# Reshaping a nanobody against DHRS7

The starting design was a 123-residue nanobody set against a helix and neighbouring loop of DHRS7 from Branchiostoma lanceolatum. All structures and binding outcomes described here came from computation, not experiment.

Target sequence, possibly one domain of the protein: MPDLKEKVAIITGASSGIGRGTAVEFAQLGAHLALTGRNQEKLQATAKACVEAGTPQDKILLVTGDICDEQLQKNLVEQTVQKFGRVDVLVMTLS

Starting nanobody: QVQLQESGGGLVQAGGSLRLTCALSERIDNLVLLGWFRQPPGKEREFVASLLWSTGKAHYTDSVKGRFTISRDNAENTLYLQMNSLKTEDTAVYYCAALTLISFRGFKIIWYWGQGTQVTVSS

Predicted starting complex, target first:
């Protein structure tokens, strides 16, 4: 199985089913994650699942907001590169 | 049209130094990150270093920390990679890269890549 060790993935819609599932799969593959979605509590639950799957908590960034908002998009990318210094993958899950 | 052009590669003995230069053909709108990647012989392209456009914060892969320095010259539209204490494991084609964010009609990130410059470190 190909791994994603140290690669940085931004995953949108990560508070819900498909986006959460994708985040957990990427965590199992060793990715560092930037997760966004509208519900902070659900995003935190996704982060906990990613930690349980193998990604350290300090390698998970959460950005709560509406991905359709241009300011949220800019903040998400800026915070991701500020924390990780790279972006390798963007996974868009529409909500 | 954004173009990135690397230079400064070559053959150097282990322990030596090289300075790579990346010239950007024009200002890049919505620039987020400038970086260096490398592709060792027979391996996939891997991250080396990056420089956050807004703050100048640098990130490095662990194997080059303390030996490589990424920097930029805003007036000359130029990115640098100073490589010191070179090892044979640093042998690769080095690529300059720029990451941009496009928010018009959706959320996109776009990478621009240079053509690469060969660095060969002999023992």
């Amino acid at each position: 199985m190909p791994d994603l060790k140290e690669k940085v993935a931004i995953i949108t819609g990560a508070s819900s089913g498909i986006g959460r599932g994708t985040a957990v799969e990427f965590a199992q593959l060793g990715a560092h994650l930037a997760l966004t979605g509208r519900n902070q509590e659900k995003l935190q639950a996704t982060a906990k699942a990613c930690v349980e799957a193998g990604t350290p908590q300090d390698k998970i960034l959460l950005v709560t907001g509406d991905i359709c908002d241009e300011q949220l998009q800019k903040n998400l990318v800026e915070q991701t590169v500020q924390k990780f210094g790279r972006v390798d993958v963007l996974v868009m899950t529409l909500s | 049209q954004v173009q990135l052009q690397e230079s400064g590669g070559g053959l150097v003995q282990a322990g030596g130094s090289l300075r790579l230069t990346c010239a950007l053909s024009e200002r890049i709108d919505n620039l987020v990150l400038l970086g260096w990647f490398r592709q060792p012989p027979g391996k996939e392209r891997e991250f080396v270093a990056s420089l956050l456009w807004s703050t100048g914060k640098a990130h490095y892969t662990d194997s080059v920390k303390g030996r490589f320095t990424i920097s930029r010259d805003n007036a000359e539209n130029t990115l640098y990679l100073q490589m010191n204490s070179l090892k044979t494991e640093d042998t690769a084609v080095y690529y300059c890269a720029a990451l941009t964010l496009i928010s018009f009609r959706g959320f996109k990130i776009i990478w621009y890549w240079g053509q690469g410059t060969q660095v060969t470190v002999s023992s």

Positions are numbered sequentially along each chain, without an antibody numbering scheme.

The nanobody's CDR3 lay along the target helix, with F107 nestled among target I67, Q73, L76, V77, L90 and M92. CDR1 rested against target V77, V81 and G85. CDR2 gripped the end of the helix and the following loop, largely through hydrogen bonds, while framework residue F47 met target R86. Each trial altered the best design so far, called the reference, and was compared with it.

## 1. Position 59

Changing H to E at position 59 in CDR2 made the modelled interaction far weaker. The histidine had hydrogen-bonded to the backbone of target Q82 and leaned against F84 and G85. The variant could not be placed reliably, so any explanation is an inference: a carboxylate is ill suited to the exposed carbonyls at the end of a helix. H59 was retained.

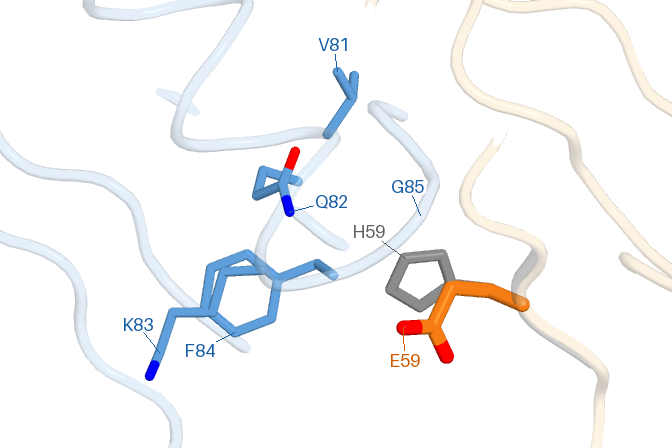
H to E at position 59, overlaid on the earlier pose near target Q82, F84 and G85, with the old side chain gray, the new one orange and target residues blue. Each close-up shows one of several predicted models, with close polar atoms joined by dashes; some don't hold up in repeat predictions, and the text doesn't count them.

## 2. Position 55

T to N at position 55 in CDR2 was predicted to improve binding. Threonine had only grazed target Q82, whereas asparagine formed a hydrogen bond with it. The amide reaches slightly farther and can both donate and accept, which probably suited the glutamine. This variant became the reference.

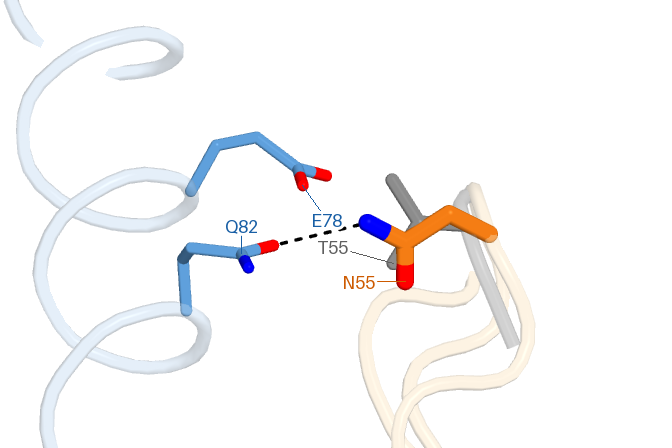
T to N at position 55, with target E78 and Q82.

## 3. Position 50

With S to Q at position 50, predicted affinity fell steeply. This CDR2 serine had made a hydrogen bond to the backbone of target G85. No trustworthy arrangement emerged for the glutamine variant, perhaps because so close an approach to the main chain left no room for a longer side chain. Serine stayed.

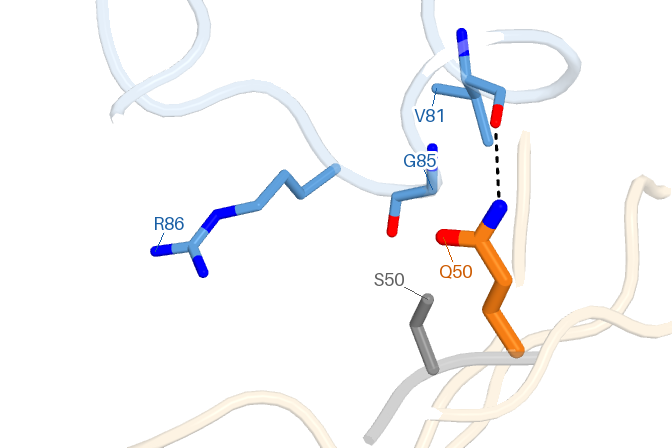
S to Q at position 50, with target V81, G85 and R86.

## 4. Position 101

L to Y at position 101 in CDR3 left predicted binding about level. Tyrosine lay against target K74 and V77 just as leucine had, so the larger ring found no new partner. Elsewhere, the hydrogen bond from binder S54 to target E78 disappeared. The reference kept its leucine.

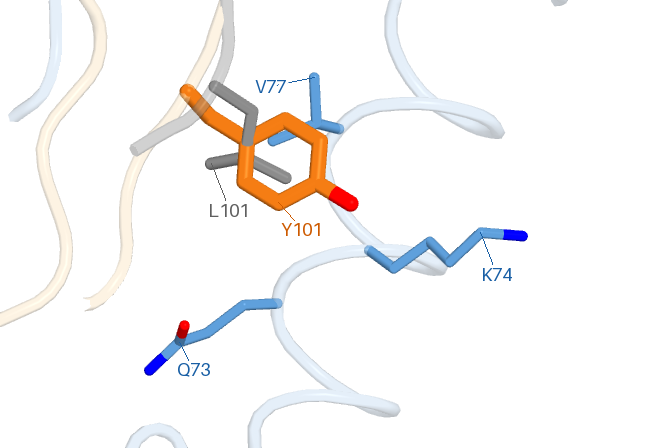
L to Y at position 101, with target Q73, K74 and V77.

## 5. Position 107

The change of F to W at position 107 in CDR3 was predicted to impair binding severely. In the reference, the phenyl ring sat among target T12, I67, Q73, L76, V77, L90 and M92, a mostly hydrophobic pocket. The tryptophan variant's position on the target was uncertain. An indole may have been too bulky or the wrong shape, and the change was dropped.

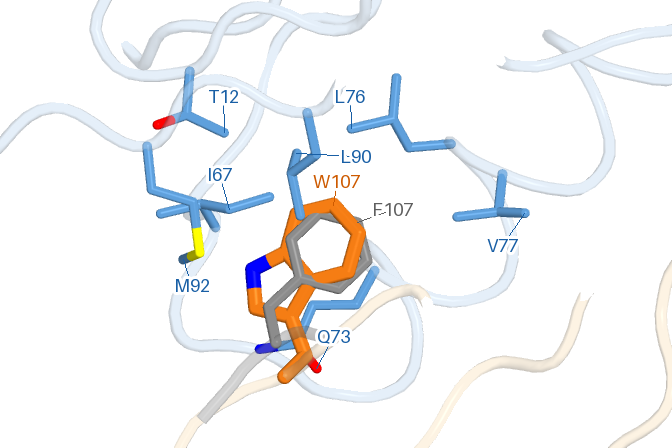
F to W at position 107, with target residues including I67, V77, L90 and M92.

## 6. Positions 33 and 107

Combining L to V at position 33 with F to W at position 107 gave a design far inferior by the score. Valine kept leucine's contact with target V81, and tryptophan reached the same pocket residues as phenylalanine. Elsewhere, a few contacts appeared, but binder V32 left target V81, S54 lost its bond to target E78, and I109 left target V87.

Since tryptophan alone had already fared badly, it was the likelier cause, perhaps fitting only at the expense of the surrounding interface. The valine's own effect was unresolved, and neither change was kept.

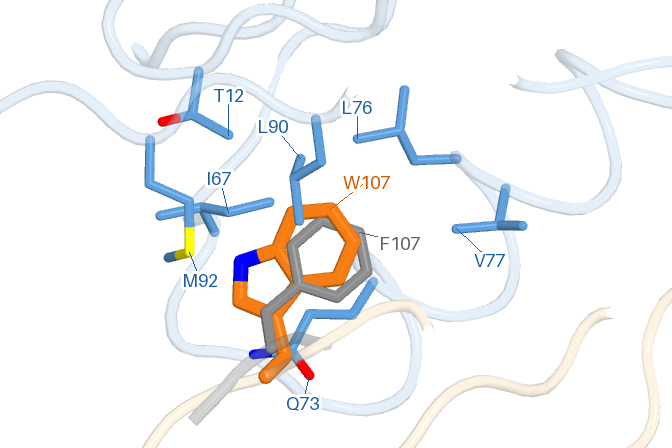
F to W at position 107 in the double variant, with target residues including I67, V77, L90 and M92.

## 7. Position 99

L to F at position 99 in CDR3 was expected to hurt. Leucine had touched target V87, and phenylalanine extended to V77 and V81 as well. However, binder S103 lost its hydrogen bond to target Q73, and I109 lost contact with target V87. The ring may have bought its extra contacts by displacing the rest of the loop, so leucine remained.

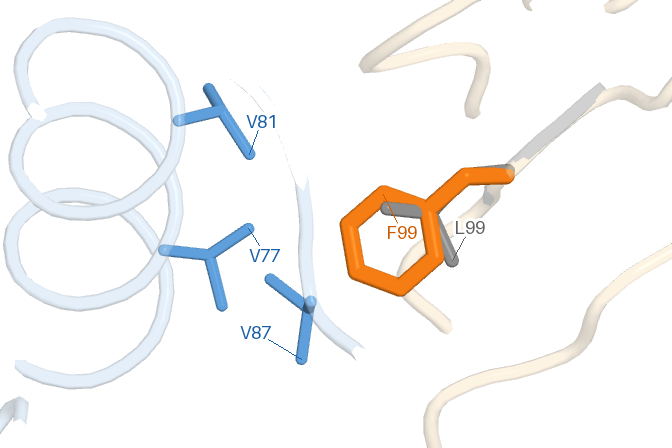
L to F at position 99, with target V77, V81 and V87.

## 8. Positions 103 and 104

S to L at position 103 together with F to G at position 104 made the modelled interaction stronger. Serine had touched target E70 and hydrogen-bonded to Q73, while leucine lay across E70, Q73 and K74. Phenylalanine had no lasting partner, but the glycine backbone now bonded to target Q73. Binder L101 lost touch with target K74, and F107 with target L76.

Leucine can cover the aliphatic stems of polar side chains, and glycine may have let CDR3 turn its backbone toward the helix. Their contributions could not be separated, and both entered the reference.

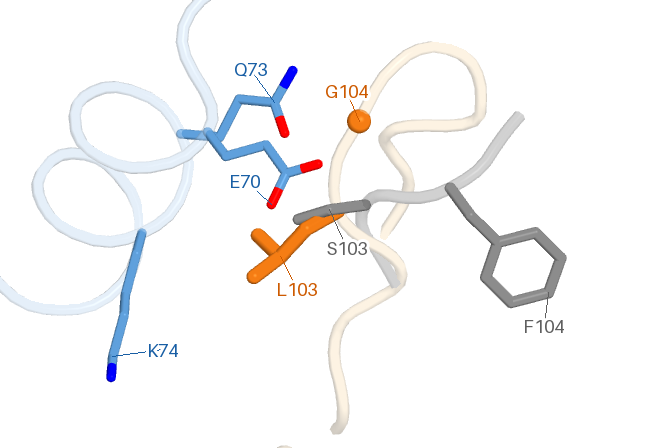
S to L at position 103 and F to G at position 104, with target E70, Q73 and K74.

## 9. Position 111

Predicted affinity rose with W to Y at position 111 in CDR3. Both residues hydrogen-bonded to the backbone of target V87. In CDR2, K57 traded its bond to the backbone of target Q82 for simple contact with that residue, and H59 also settled against it. The smaller ring may have delivered its donor more comfortably, though the contacts gave no clear reason for the gain. Y111 was carried forward.

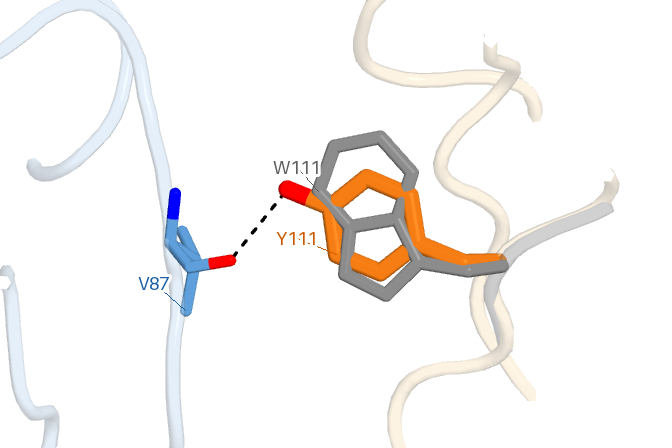
W to Y at position 111, with target V87.

## 10. Position 107

F to S at position 107 weakened the modelled interaction greatly. Phenylalanine had engaged target I67, Q73, V77, L90 and M92, of which serine reached only M92. Small rearrangements in CDR2 and CDR3 did not compensate. A short polar side chain presumably left the pocket largely empty, and with tryptophan also unfavorable, the site appeared selective for size and shape. F107 stayed.

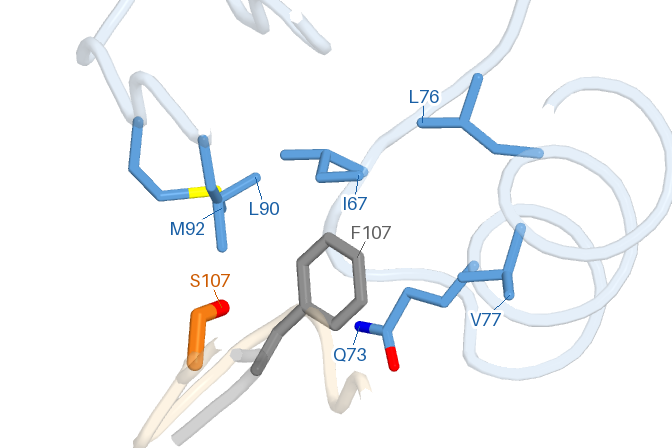
F to S at position 107, with target I67, Q73, L76, V77, L90 and M92.

## 11. Position 50

S to A at position 50 was predicted to impair binding. Without the hydroxyl, the hydrogen bond to the backbone of target G85 vanished and alanine merely brushed that residue. Binder K57 and H59 shifted to new backbone bonds with target Q82 and V81, respectively, without making up the loss. Together with the glutamine result, this suggested a need for a side chain both small and polar. Serine was kept.

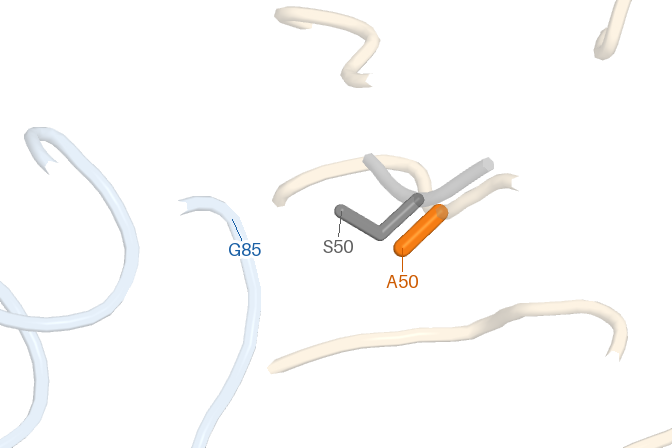
S to A at position 50, with target G85.

## 12. Position 101

Predicted affinity was essentially unchanged by L to I at position 101. Leucine touched target V77 in this reference, and isoleucine added K74. Binder L103 also picked up target Q73, and F107 regained target L76. As with tyrosine, the position seemed to accept differently shaped side chains that covered V77. The reference did not change.

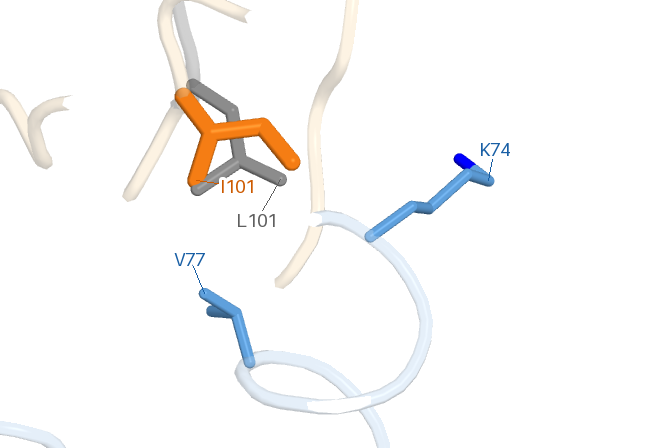
L to I at position 101, with target K74 and V77.

## 13. Position 104

G to D at position 104 was inferior by the score. The glycine backbone had bonded to target Q73, but aspartate held no persistent contact, although binder L103 and F107 gained a little. Phenylalanine had lacked that bond too, suggesting that the required loop conformation came most easily without a side chain. Glycine was retained.

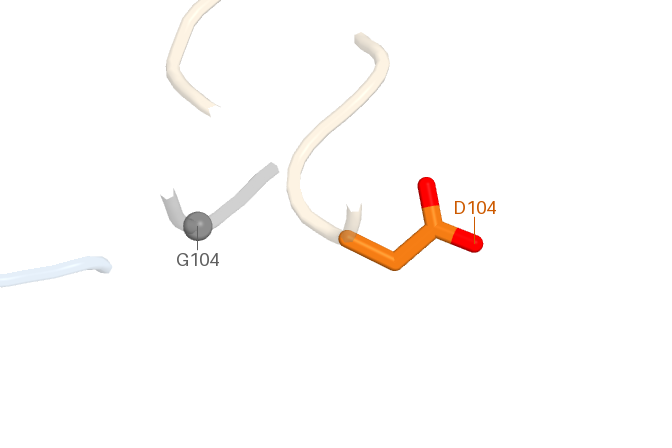
G to D at position 104, with the old binder overlaid on the new pose and no target residue near enough to draw.

## 14. Positions 108 and 111

With K to I at position 108 and Y to I at position 111, predicted affinity dropped sharply. Lysine had only skimmed target L90, and its replacement found no stable partner. Isoleucine at 111 lost the hydrogen bond to the backbone of target V87 and scarcely reached it, while binder I109 also left that valine. Removing the donor was a plausible cause, but neither change was tested alone. Both were discarded.

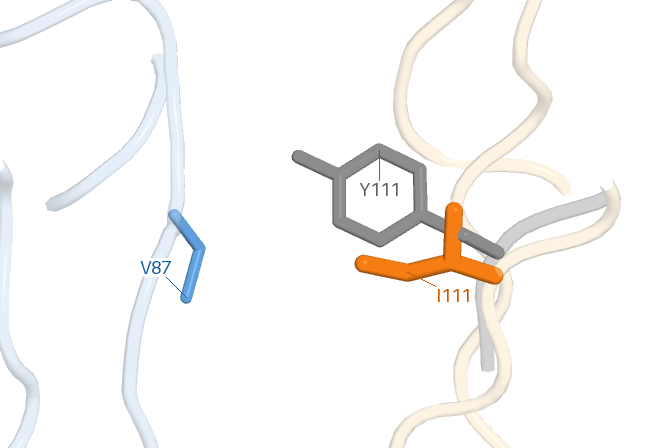
Y to I at position 111, with target V87.

## 15. Position 106

G to D at position 106 in CDR3 made no appreciable difference to the modelled interaction. Neither residue contacted the target consistently, so the added charge probably faced solvent. The reference kept its glycine.

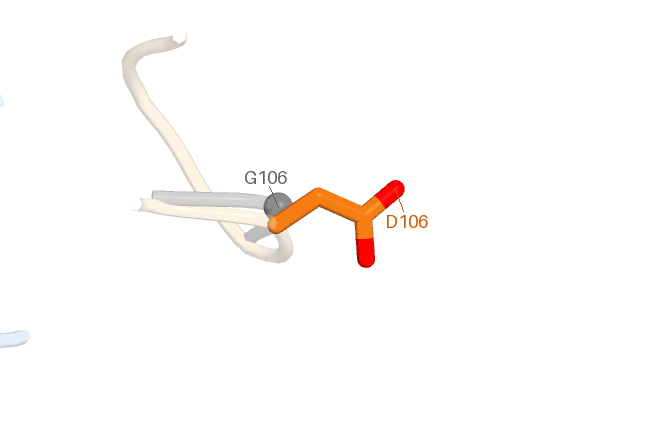
G to D at position 106, with no target residue near enough to draw.

## 16. Position 111

Y to H at position 111 was roughly equivalent by the score. Histidine preserved the hydrogen bond to the backbone of target V87 and added contact with D88. Binder K57 regained its bond to the backbone of target Q82, and F107 touched target L76 again. A compact ring bearing a donor seemed sufficient here, and Y111 stayed.

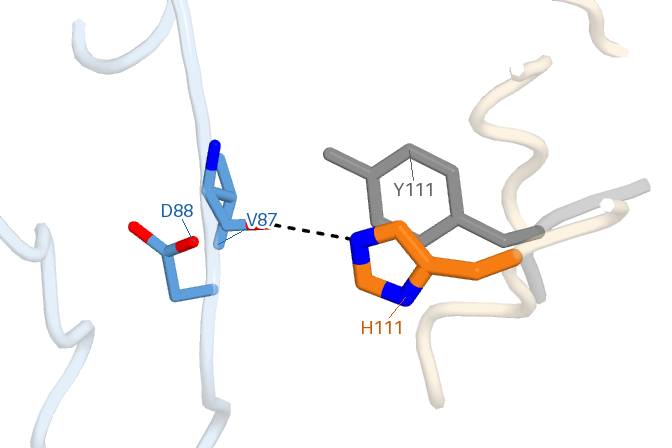
Y to H at position 111, with target V87 and D88.

## 17. Positions 52 and 103

Pairing L to F at position 52 with L to Y at position 103 was expected to hurt. Phenylalanine added target E78 to leucine's contacts with V81 and Q82, and tyrosine added target Q73 to E70 and K74. Meanwhile, binder K57 and H59 no longer lay snugly against target Q82, although K57 bonded to its backbone. The rings may have crowded the helix, but their effects could not be told apart. Both leucines remained.

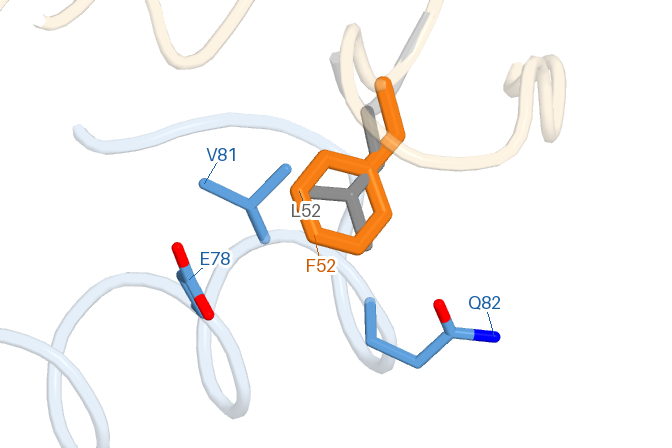
L to F at position 52, with target E78, V81 and Q82.

## The resulting design

The best design overall came from trial 9 and carried T to N at position 55, S to L at position 103, F to G at position 104 and W to Y at position 111. Its interface was modelled confidently, and its predicted binding was far stronger than that of the start.

Final nanobody: QVQLQESGGGLVQAGGSLRLTCALSERIDNLVLLGWFRQPPGKEREFVASLLWSNGKAHYTDSVKGRFTISRDNAENTLYLQMNSLKTEDTAVYYCAALTLILGRGFKIIYYWGQGTQVTVSS

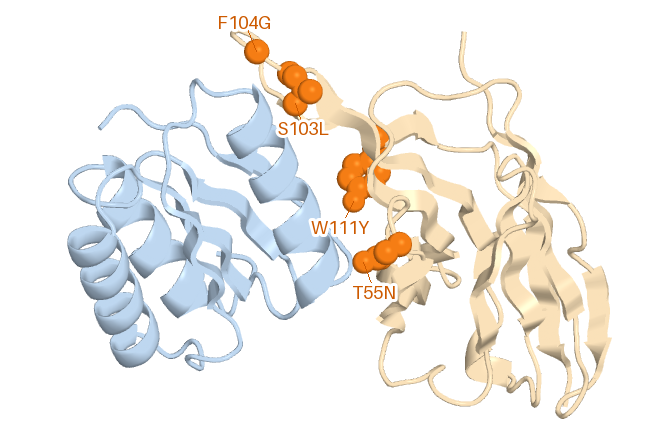
The final complex, with the target pale blue, the binder pale orange and side chains differing from the start as orange spheres.

## What this target wants

The predictions favored a hydrophobic anchor surrounded by well-placed hydrogen bonds. The anchor was binder F107, in the pocket formed by target I67, V77, L90 and M92. Leucines at binder positions 52, 99 and 103 provided supporting coverage, while positions 101 and 106 tolerated the changes tried.

Around that core, the predictions favored serine at binder position 50 for the backbone of target G85, histidine at 59 for the helix end, and asparagine at 55 for target Q82. They also favored glycine at 104, whose backbone met target Q73, and tyrosine or histidine at 111 for the backbone of target V87.

The changes to avoid were resizing the anchor, putting glutamate at 59, lengthening or stripping the polar side chain at 50, and otherwise sacrificing bonds that involved a backbone. Extra aromatic bulk often touched more of the target, yet never improved predicted binding.